# Substitutions in a minibinder against 2-haloalkanoic acid dehalogenase

Target, a Vibrionaceae 2-haloalkanoic acid dehalogenase: MIIPSDTFWVFDLDDTLYKERDYQLSGFDAVANLVQKTFHVDVVDVIQSAQRGNCNVLDSVCSFLDAPSSVKESLLWCYRLHTPNICLDIAARDALDYVGLHSSGISILTDGRAFSQRSKVNALGLQDYSLYISEEWGETKPAPGRFQAIMDANPNICSFVYVGDNIKKDFVTPNQMGWVTIGLKDNGRNIHPQHLHNIEPHFLPTVWVDSLEEIKSFIC

Starting binder, 89 residues: MIKELYDELDEIDEEIEKATDENELLDLIQKKVNALEKLEDKLEEKIEKLEENGEFYDEEYEEAKEQYYEAKMDRKFLKTFLKLYKEER

Predicted starting complex, target first:
Amino acid sequence: MIIPSDTFWVFDLDDTLYKERDYQLSGFDAVANLVQKTFHVDVVDVIQSAQRGNCNVLDSVCSFLDAPSSVKESLLWCYRLHTPNICLDIAARDALDYVGLHSSGISILTDGRAFSQRSKVNALGLQDYSLYISEEWGETKPAPGRFQAIMDANPNICSFVYVGDNIKKDFVTPNQMGWVTIGLKDNGRNIHPQHLHNIEPHFLPTVWVDSLEEIKSFIC
Amino acid sequence: MIKELYDELDEIDEEIEKATDENELLDLIQKKVNALEKLEDKLEEKIEKLEENGEFYDEEYEEAKEQYYEAKMDRKFLKTFLKLYKEER
Repeated sequence: MIIPSDTFWVFDLDDTLYKERDYQLSGFDAVANLVQKTFHVDVVDVIQSAQRGNCNVLDSVCSFLDAPSSVKESLLWCYRLHTPNICLDIAARDALDYVGLHSSGISILTDGRAFSQRSKVNALGLQDYSLYISEEWGETKPAPGRFQAIMDANPNICSFVYVGDNIKKDFVTPNQMGWVTIGLKDNGRNIHPQHLHNIEPHFLPTVWVDSLEEIKSFIC
Repeated sequence: MIKELYDELDEIDEEIEKATDENELLDLIQKKVNALEKLEDKLEEKIEKLEENGEFYDEEYEEAKEQYYEAKMDRKFLKTFLKLYKEER
């Protein structure tokens, strides 16, 4: 597969450029710190046990504290507004640098709350890219509005790529719009597993990669 | 009075869910802290009056204690969160 150098590239954020699990761990560390500072109670083991048991972490914290259900909402806002302790994947940094030198441009298109996604972008050093956040657009993938807006902003560009990870929502719309789609294979750390059995072809990416470093071999 | 404070808290929660700006969200959380402090005060007054009347086993007494505990825990978490948030910035 060969992608022209006058292509505009669009990247998903979570589980594509960095692992969303690291954001979750960062947020739960913030919750644990808040509980420690507020009540002098250590909930680190409670959080780790809930994660190992695939239990809702905030429910487990509230149960341990014998806290009313409304406290869960306050802890959730602590999680949502925390300063992320996350890093850009090395392969993602290399791919973004290479694509930046060998393309018509890069944007980030991501689903989530506006302040959470901007906080992630800032923590990852990606603030210079145009950012298309679902909450600010009033829609989520696979809704077409942000993909269409990117094409409208680049009327002289005929080649577009979307890079993502989520079979359920990432690829169907850009596929229908004639984009090339690249799926980053789950190495077991993705929040949303990639189940490939009985998937209609239009939900699948044009190509799968094991690492974003492989993208360089596609660019002419 | 207590009803009015719960109505105020409901309105603040609705605004929080709609807000997308970081500074707006922090201002709304501060407003919620202030409303919770007032609610705590009013619930404490209600509990004290019920206790003065010997009404320790009344459903109203137990409800007021639960409401007070909830408001206090919420306010403590949110106030501490705002303090930590400012220290990181």

The target site combines a hydrophobic helical surface (Leu34, Val35, Phe39, Val71, Leu75, Trp77, Leu81) with a loop at Asp66 to Pro68 and charged residues including Glu73 and Arg113. The binder faces it mainly with helix 3. All structures and binding changes here come from computation, not experiment.

Each step alters the incumbent, the best binder so far.

## p.Lys76Ile

Problem: Binder Lys76, in helix 3, rests against target Phe39. What does isoleucine do here?

Solution: It is predicted to weaken binding and is dropped. Ile76 only grazes target Thr38, and hydrogen bonds elsewhere to target Ser70 and Thr38 disappear. The shorter, branched chain may not reach Phe39.

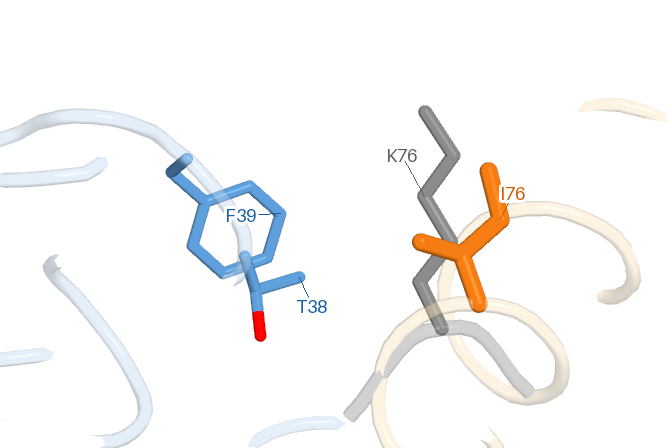
p.Lys76Ile, with the old side chain gray, the new one orange, and target Thr38 and Phe39 blue. Only one of the repeated predictions is pictured each time, with dashes for its possible hydrogen bonds; the text follows the consensus of the predictions, so the two can differ.

## p.Glu70Gly

Problem: Binder Glu70, in helix 3, touches target Pro68 and hydrogen-bonds to Ser70. What follows from removing its side chain?

Solution: A predicted gain makes this the incumbent. Gly70 merely brushes target Pro68, Ser70 and Val71. Perhaps accommodating glutamate costs more than its hydrogen bond repays.

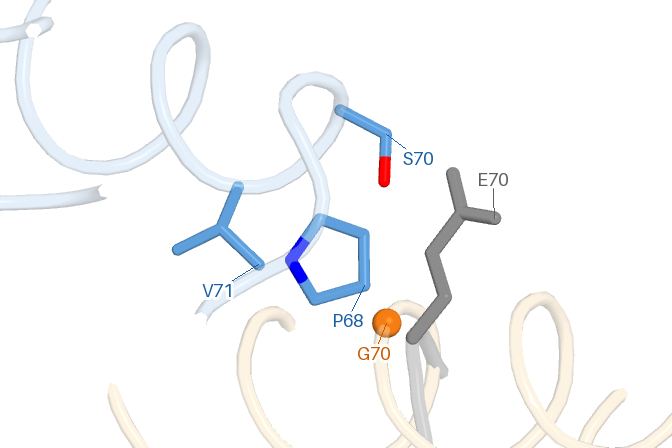
p.Glu70Gly beside target Pro68, Ser70 and Val71.

## p.Met73Phe

Problem: Binder Met73, in helix 3, nestles among target Phe39, Leu65, Ala67 and Val71. How does phenylalanine compare?

Solution: The variant is less likely to bind, by the model, so methionine stays. Phe73 meets the same residues, leaving the loss unexplained by contacts; a flexible chain may fit better than a rigid ring.

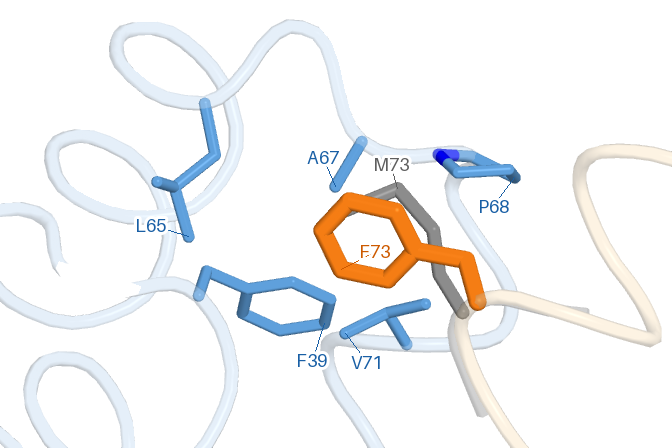
p.Met73Phe among target Phe39, Leu65, Ala67 and Val71.

## p.Asp74Gln + p.Phe77Asp + p.Leu84Lys

Problem: In binder helix 3, Asp74 hydrogen-bonds to target Ser74, Phe77 fills the patch around target Leu34, Phe39 and Leu75, and Leu84 touches target Lys37. How does this combination fare?

Solution: It brings a large predicted loss and is discarded. The model cannot place the variant reliably. Charged aspartate in a hydrophobic patch is a plausible cause, but no substitution is isolated.

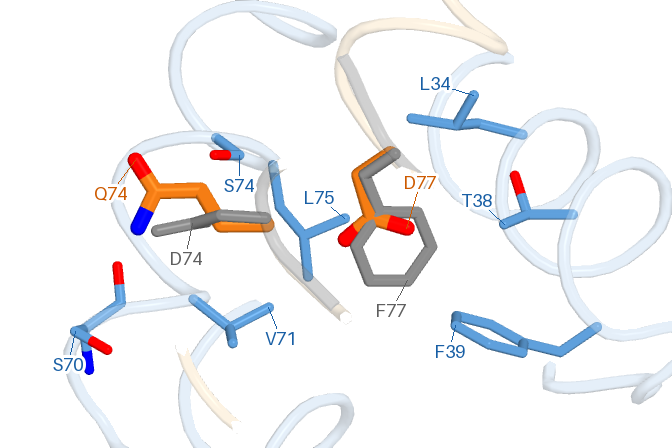
p.Asp74Gln + p.Phe77Asp, overlaid on the incumbent's pose, near target Leu34, Phe39, Ser74 and Leu75.

## p.Tyr69Lys

Problem: Binder Tyr69, in helix 3, leans on target Pro68. What happens with lysine?

Solution: Binding is predicted to strengthen, and Lys69 is kept. It forms a salt bridge with target Asp66 and a hydrogen bond to that residue's backbone. A flexible, positive side chain probably suits this acidic spot.

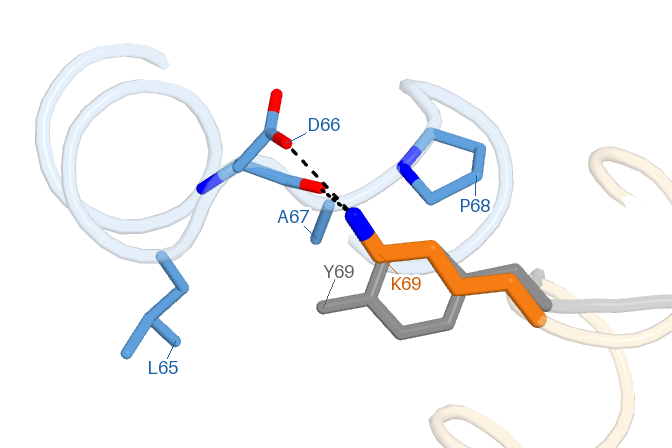
p.Tyr69Lys beside target Asp66 and Pro68.

## p.Phe77Ser

Problem: Binder Phe77 contacts target Leu34, Val35, Thr38, Phe39, Leu65, Val71 and Leu75. What is the effect of serine?

Solution: Predicted binding falls sharply, and the incumbent stands. Ser77 only skims the patch, and binder Lys76 loses target Phe39. A small polar group likely leaves this hydrophobic surface poorly covered.

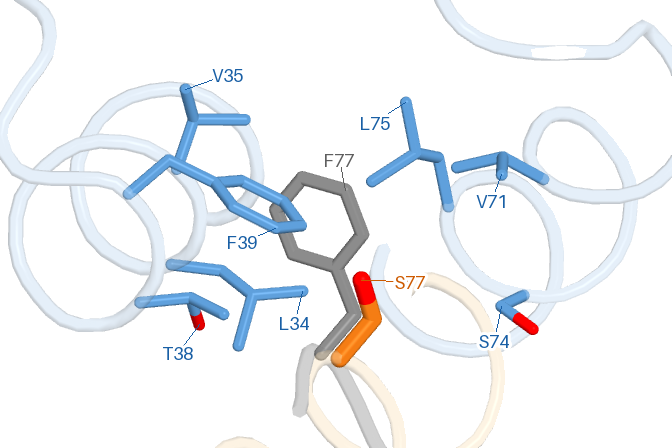
p.Phe77Ser facing target Leu34, Phe39, Val71 and Leu75.

## p.Arg89Lys

Problem: The binder's terminal Arg89 has no lasting target contact in the incumbent. Does lysine matter?

Solution: The prediction is essentially unchanged, so arginine remains. Lys89 finds no stable partner either, as might be expected at a mobile chain end.

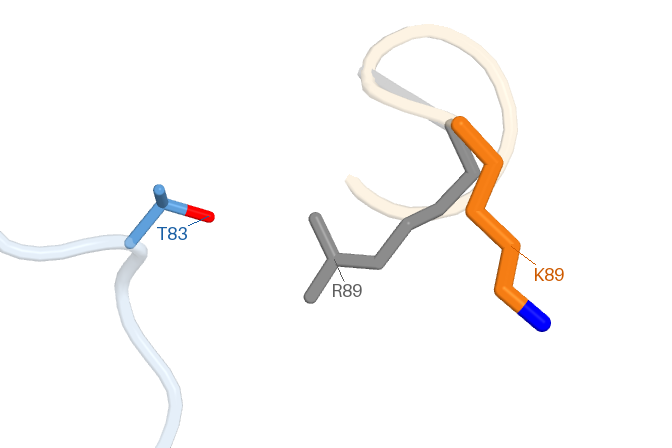
p.Arg89Lys near target Thr83.

## p.Gly70Trp

Problem: Binder Gly70 lightly touches target Pro68 and Val71. How does tryptophan fare?

Solution: The result is a predicted loss, and glycine stays. Trp70 lies against target Pro68, but binder Lys69 loses its hydrogen bond to the target Asp66 backbone. Since glycine also outperforms glutamate, bulk here may hinder the approach to the loop.

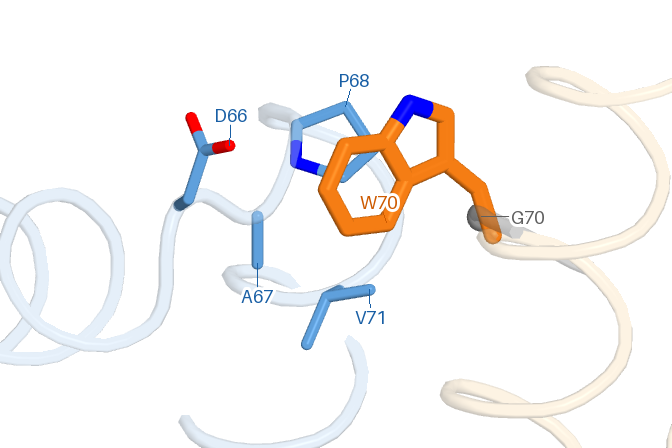
p.Gly70Trp beside target Asp66, Pro68 and Val71.

## p.Glu22Val

Problem: Binder Glu22, in helix 2, contacts target Phe115. What does valine change?

Solution: Modelled binding holds level, and the incumbent stands. Val22 still meets Phe115, while binder Thr20 loses target Ala114. The charge at this position appears unimportant.

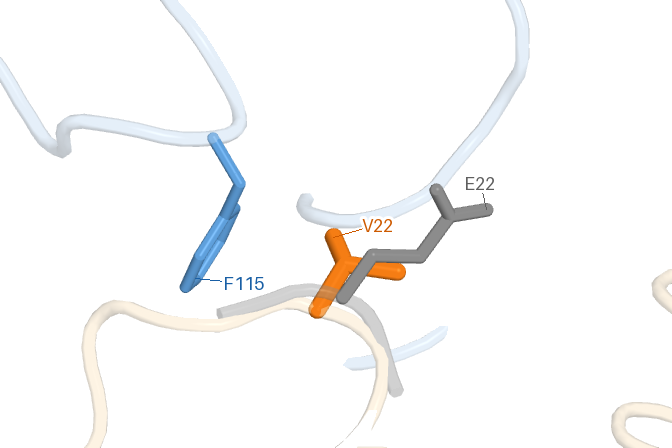
p.Glu22Val next to target Phe115.

## p.Ile16Met

Problem: Binder Ile16, in helix 1, sits against target Trp77. How does methionine compare?

Solution: This design is more likely to bind, by the model, and becomes the incumbent. Met16 touches the same tryptophan, so contacts alone do not explain the gain. Its unbranched, sulfur-containing chain may adapt better to the ring.

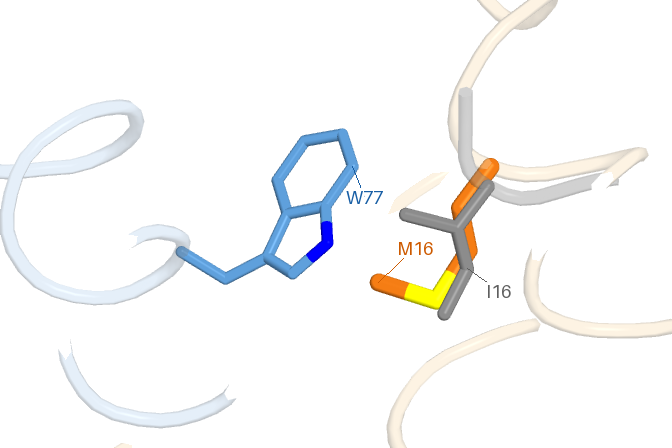
p.Ile16Met against target Trp77.

## p.Asp13Glu + p.Glu66Asp + p.Lys76Phe

Problem: Binder Asp13, in helix 1, lies near the similarly charged target Glu73. In helix 3, Glu66 touches target Pro68 and Lys76 touches target Phe39. What is the joint effect?

Solution: There is no clear predicted change, and none is kept. Glu13 gains packing and a hydrogen bond with target Trp77 but remains near Glu73. Binder Asp66 and Phe76 retain their positions' partners, and binder Lys32 gains a salt bridge to target Glu73. The effects may be small or may cancel.

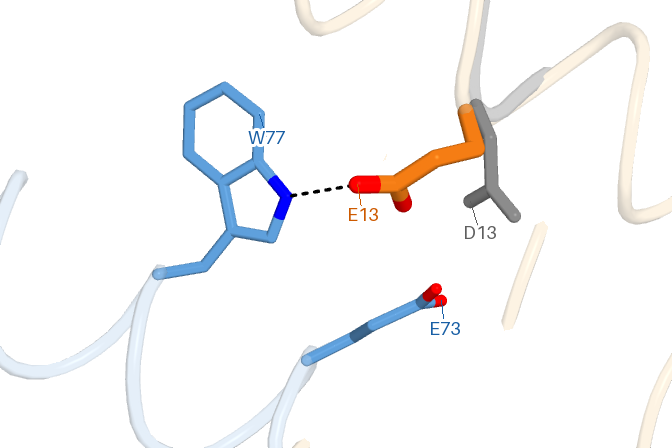
p.Asp13Glu near target Glu73 and Trp77.

## p.Leu25Ile

Problem: Binder Leu25, in helix 2, contacts target Trp77 and Phe115. What does its isomer do?

Solution: Predicted binding is about the same, so leucine stays. Ile25 keeps both partners while contacts elsewhere shift, suggesting that either hydrophobic shape fits.

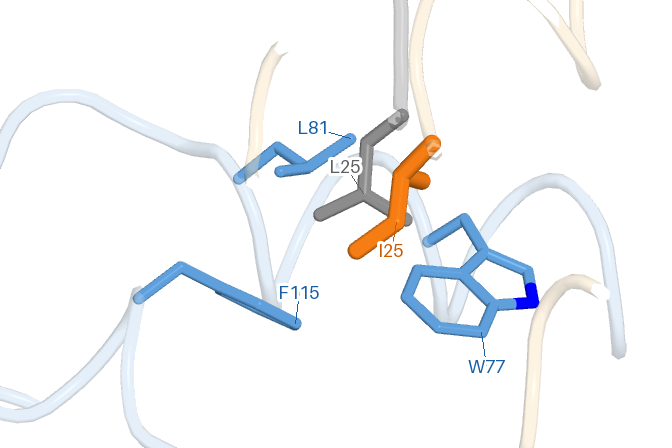
p.Leu25Ile among target Trp77, Leu81 and Phe115.

## p.Met73Arg

Problem: Binder Met73 now touches target Phe39, Ala67 and Val71. What happens with arginine?

Solution: It is predicted to weaken binding greatly and is rejected. Arg73 keeps Phe39 and hydrogen-bonds to the backbone of target Leu65 and Asp66, but gives up Ala67 and Val71. Binder Lys69 also loses its backbone hydrogen bond. The new bonds probably cannot repay placing a charge in hydrophobic surroundings.

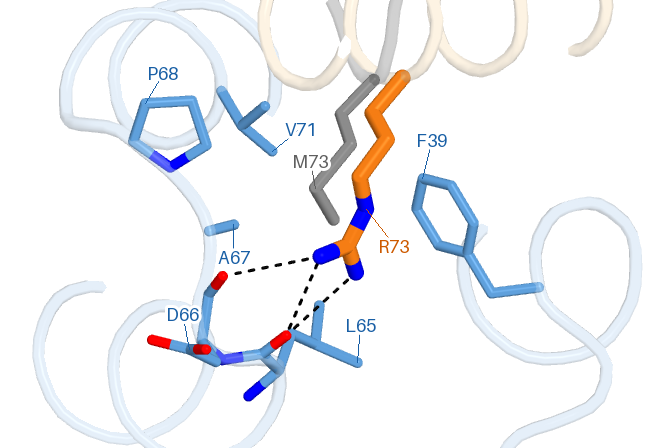
p.Met73Arg among target Phe39, Leu65, Asp66 and Val71.

## p.Leu78Tyr

Problem: Binder Leu78, in helix 3, rests on target Ser74. How does tyrosine fare?

Solution: The model sees little difference, and leucine remains. Tyr78 reaches target Trp77 as well as Ser74, but the extra contact apparently adds little.

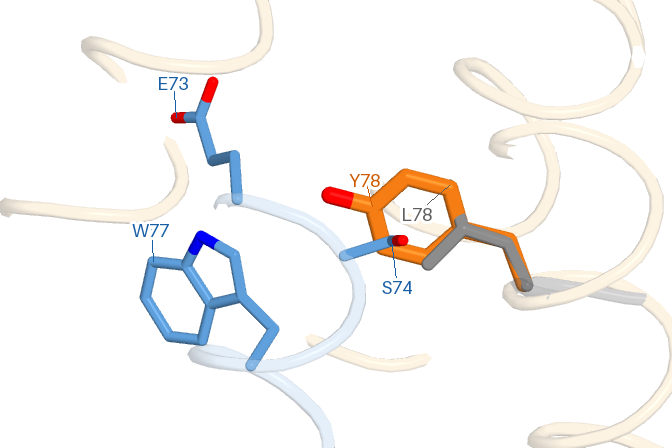
p.Leu78Tyr near target Glu73, Ser74 and Trp77.

## p.Glu22Val + p.Lys32Trp + p.Leu84Ile

Problem: In binder helix 2, Glu22 contacts target Phe115 and Lys32 grazes target Glu73. Leu84, in helix 3, meets target Leu34 and Lys37. What do these substitutions do together?

Solution: They give a predicted gain, and all are carried forward. Trp32 lies across target Glu73, Ser74 and Trp77, Ile84 keeps the same partners, and Val22 just brushes target Leu81. Valine alone is neutral in an earlier step, and the broad tryptophan contact could help, but this step cannot apportion credit.

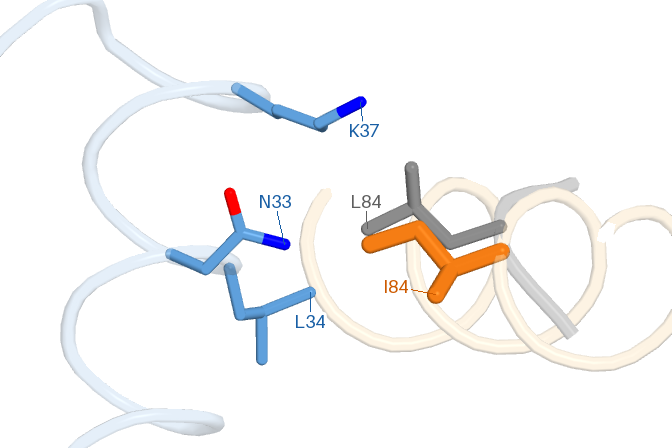
p.Leu84Ile beside target Asn33, Leu34 and Lys37.

## p.Phe77Leu

Problem: Binder Phe77 covers target Leu34, Val35, Thr38, Phe39, Val71 and Leu75. What is the effect of leucine?

Solution: Predicted binding hardly moves, and phenylalanine stays. Leu77 loses target Val35 and Val71 but holds the rest. Set against serine, this suggests that hydrophobic bulk matters more than aromaticity.

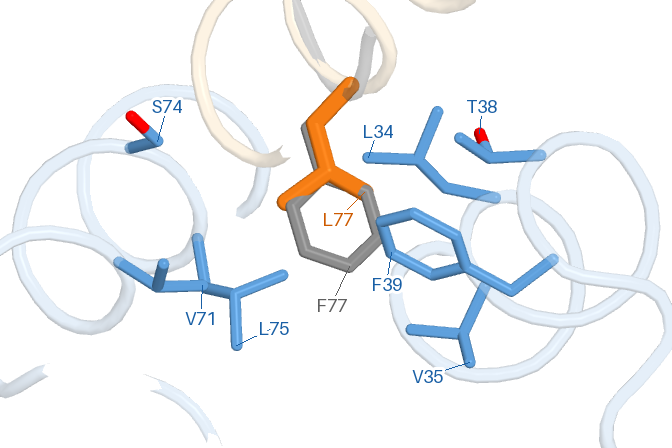
p.Phe77Leu facing target Leu34, Thr38, Phe39 and Leu75.

## The resulting design

The best design overall: MIKELYDELDEIDEEMEKATDVNELLDLIQKWVNALEKLEDKLEEKIEKLEENGEFYDEEYEEAKEQYKGAKMDRKFLKTFLKIYKEER

It carries p.Ile16Met + p.Glu22Val + p.Lys32Trp + p.Tyr69Lys + p.Glu70Gly + p.Leu84Ile. Its interface is confidently modelled, with a large predicted gain over the start.

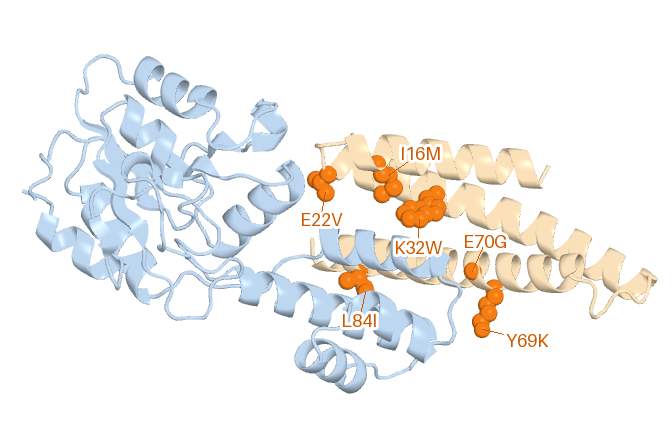
The final complex, with the target pale blue, the binder pale orange and substituted side chains as orange spheres.

## What this target wants

The predictions favor a hydrophobic core on binder helix 3: methionine at 73 and phenylalanine or leucine at 77, covering the patch around target Phe39. Beside the target loop, they favor lysine at 69 to pair with target Asp66, and glycine at 70. Around target Trp77, they favor methionine at 16 and accept leucine or isoleucine at 25. Tryptophan at 32 is supported only together with binder Val22 and Ile84.

The model disfavors arginine or phenylalanine at 73, serine at 77, glutamate or tryptophan at 70, and isoleucine at 76. Added contacts alone are a poor guide, since several variants gain packing or hydrogen bonds with no predicted benefit.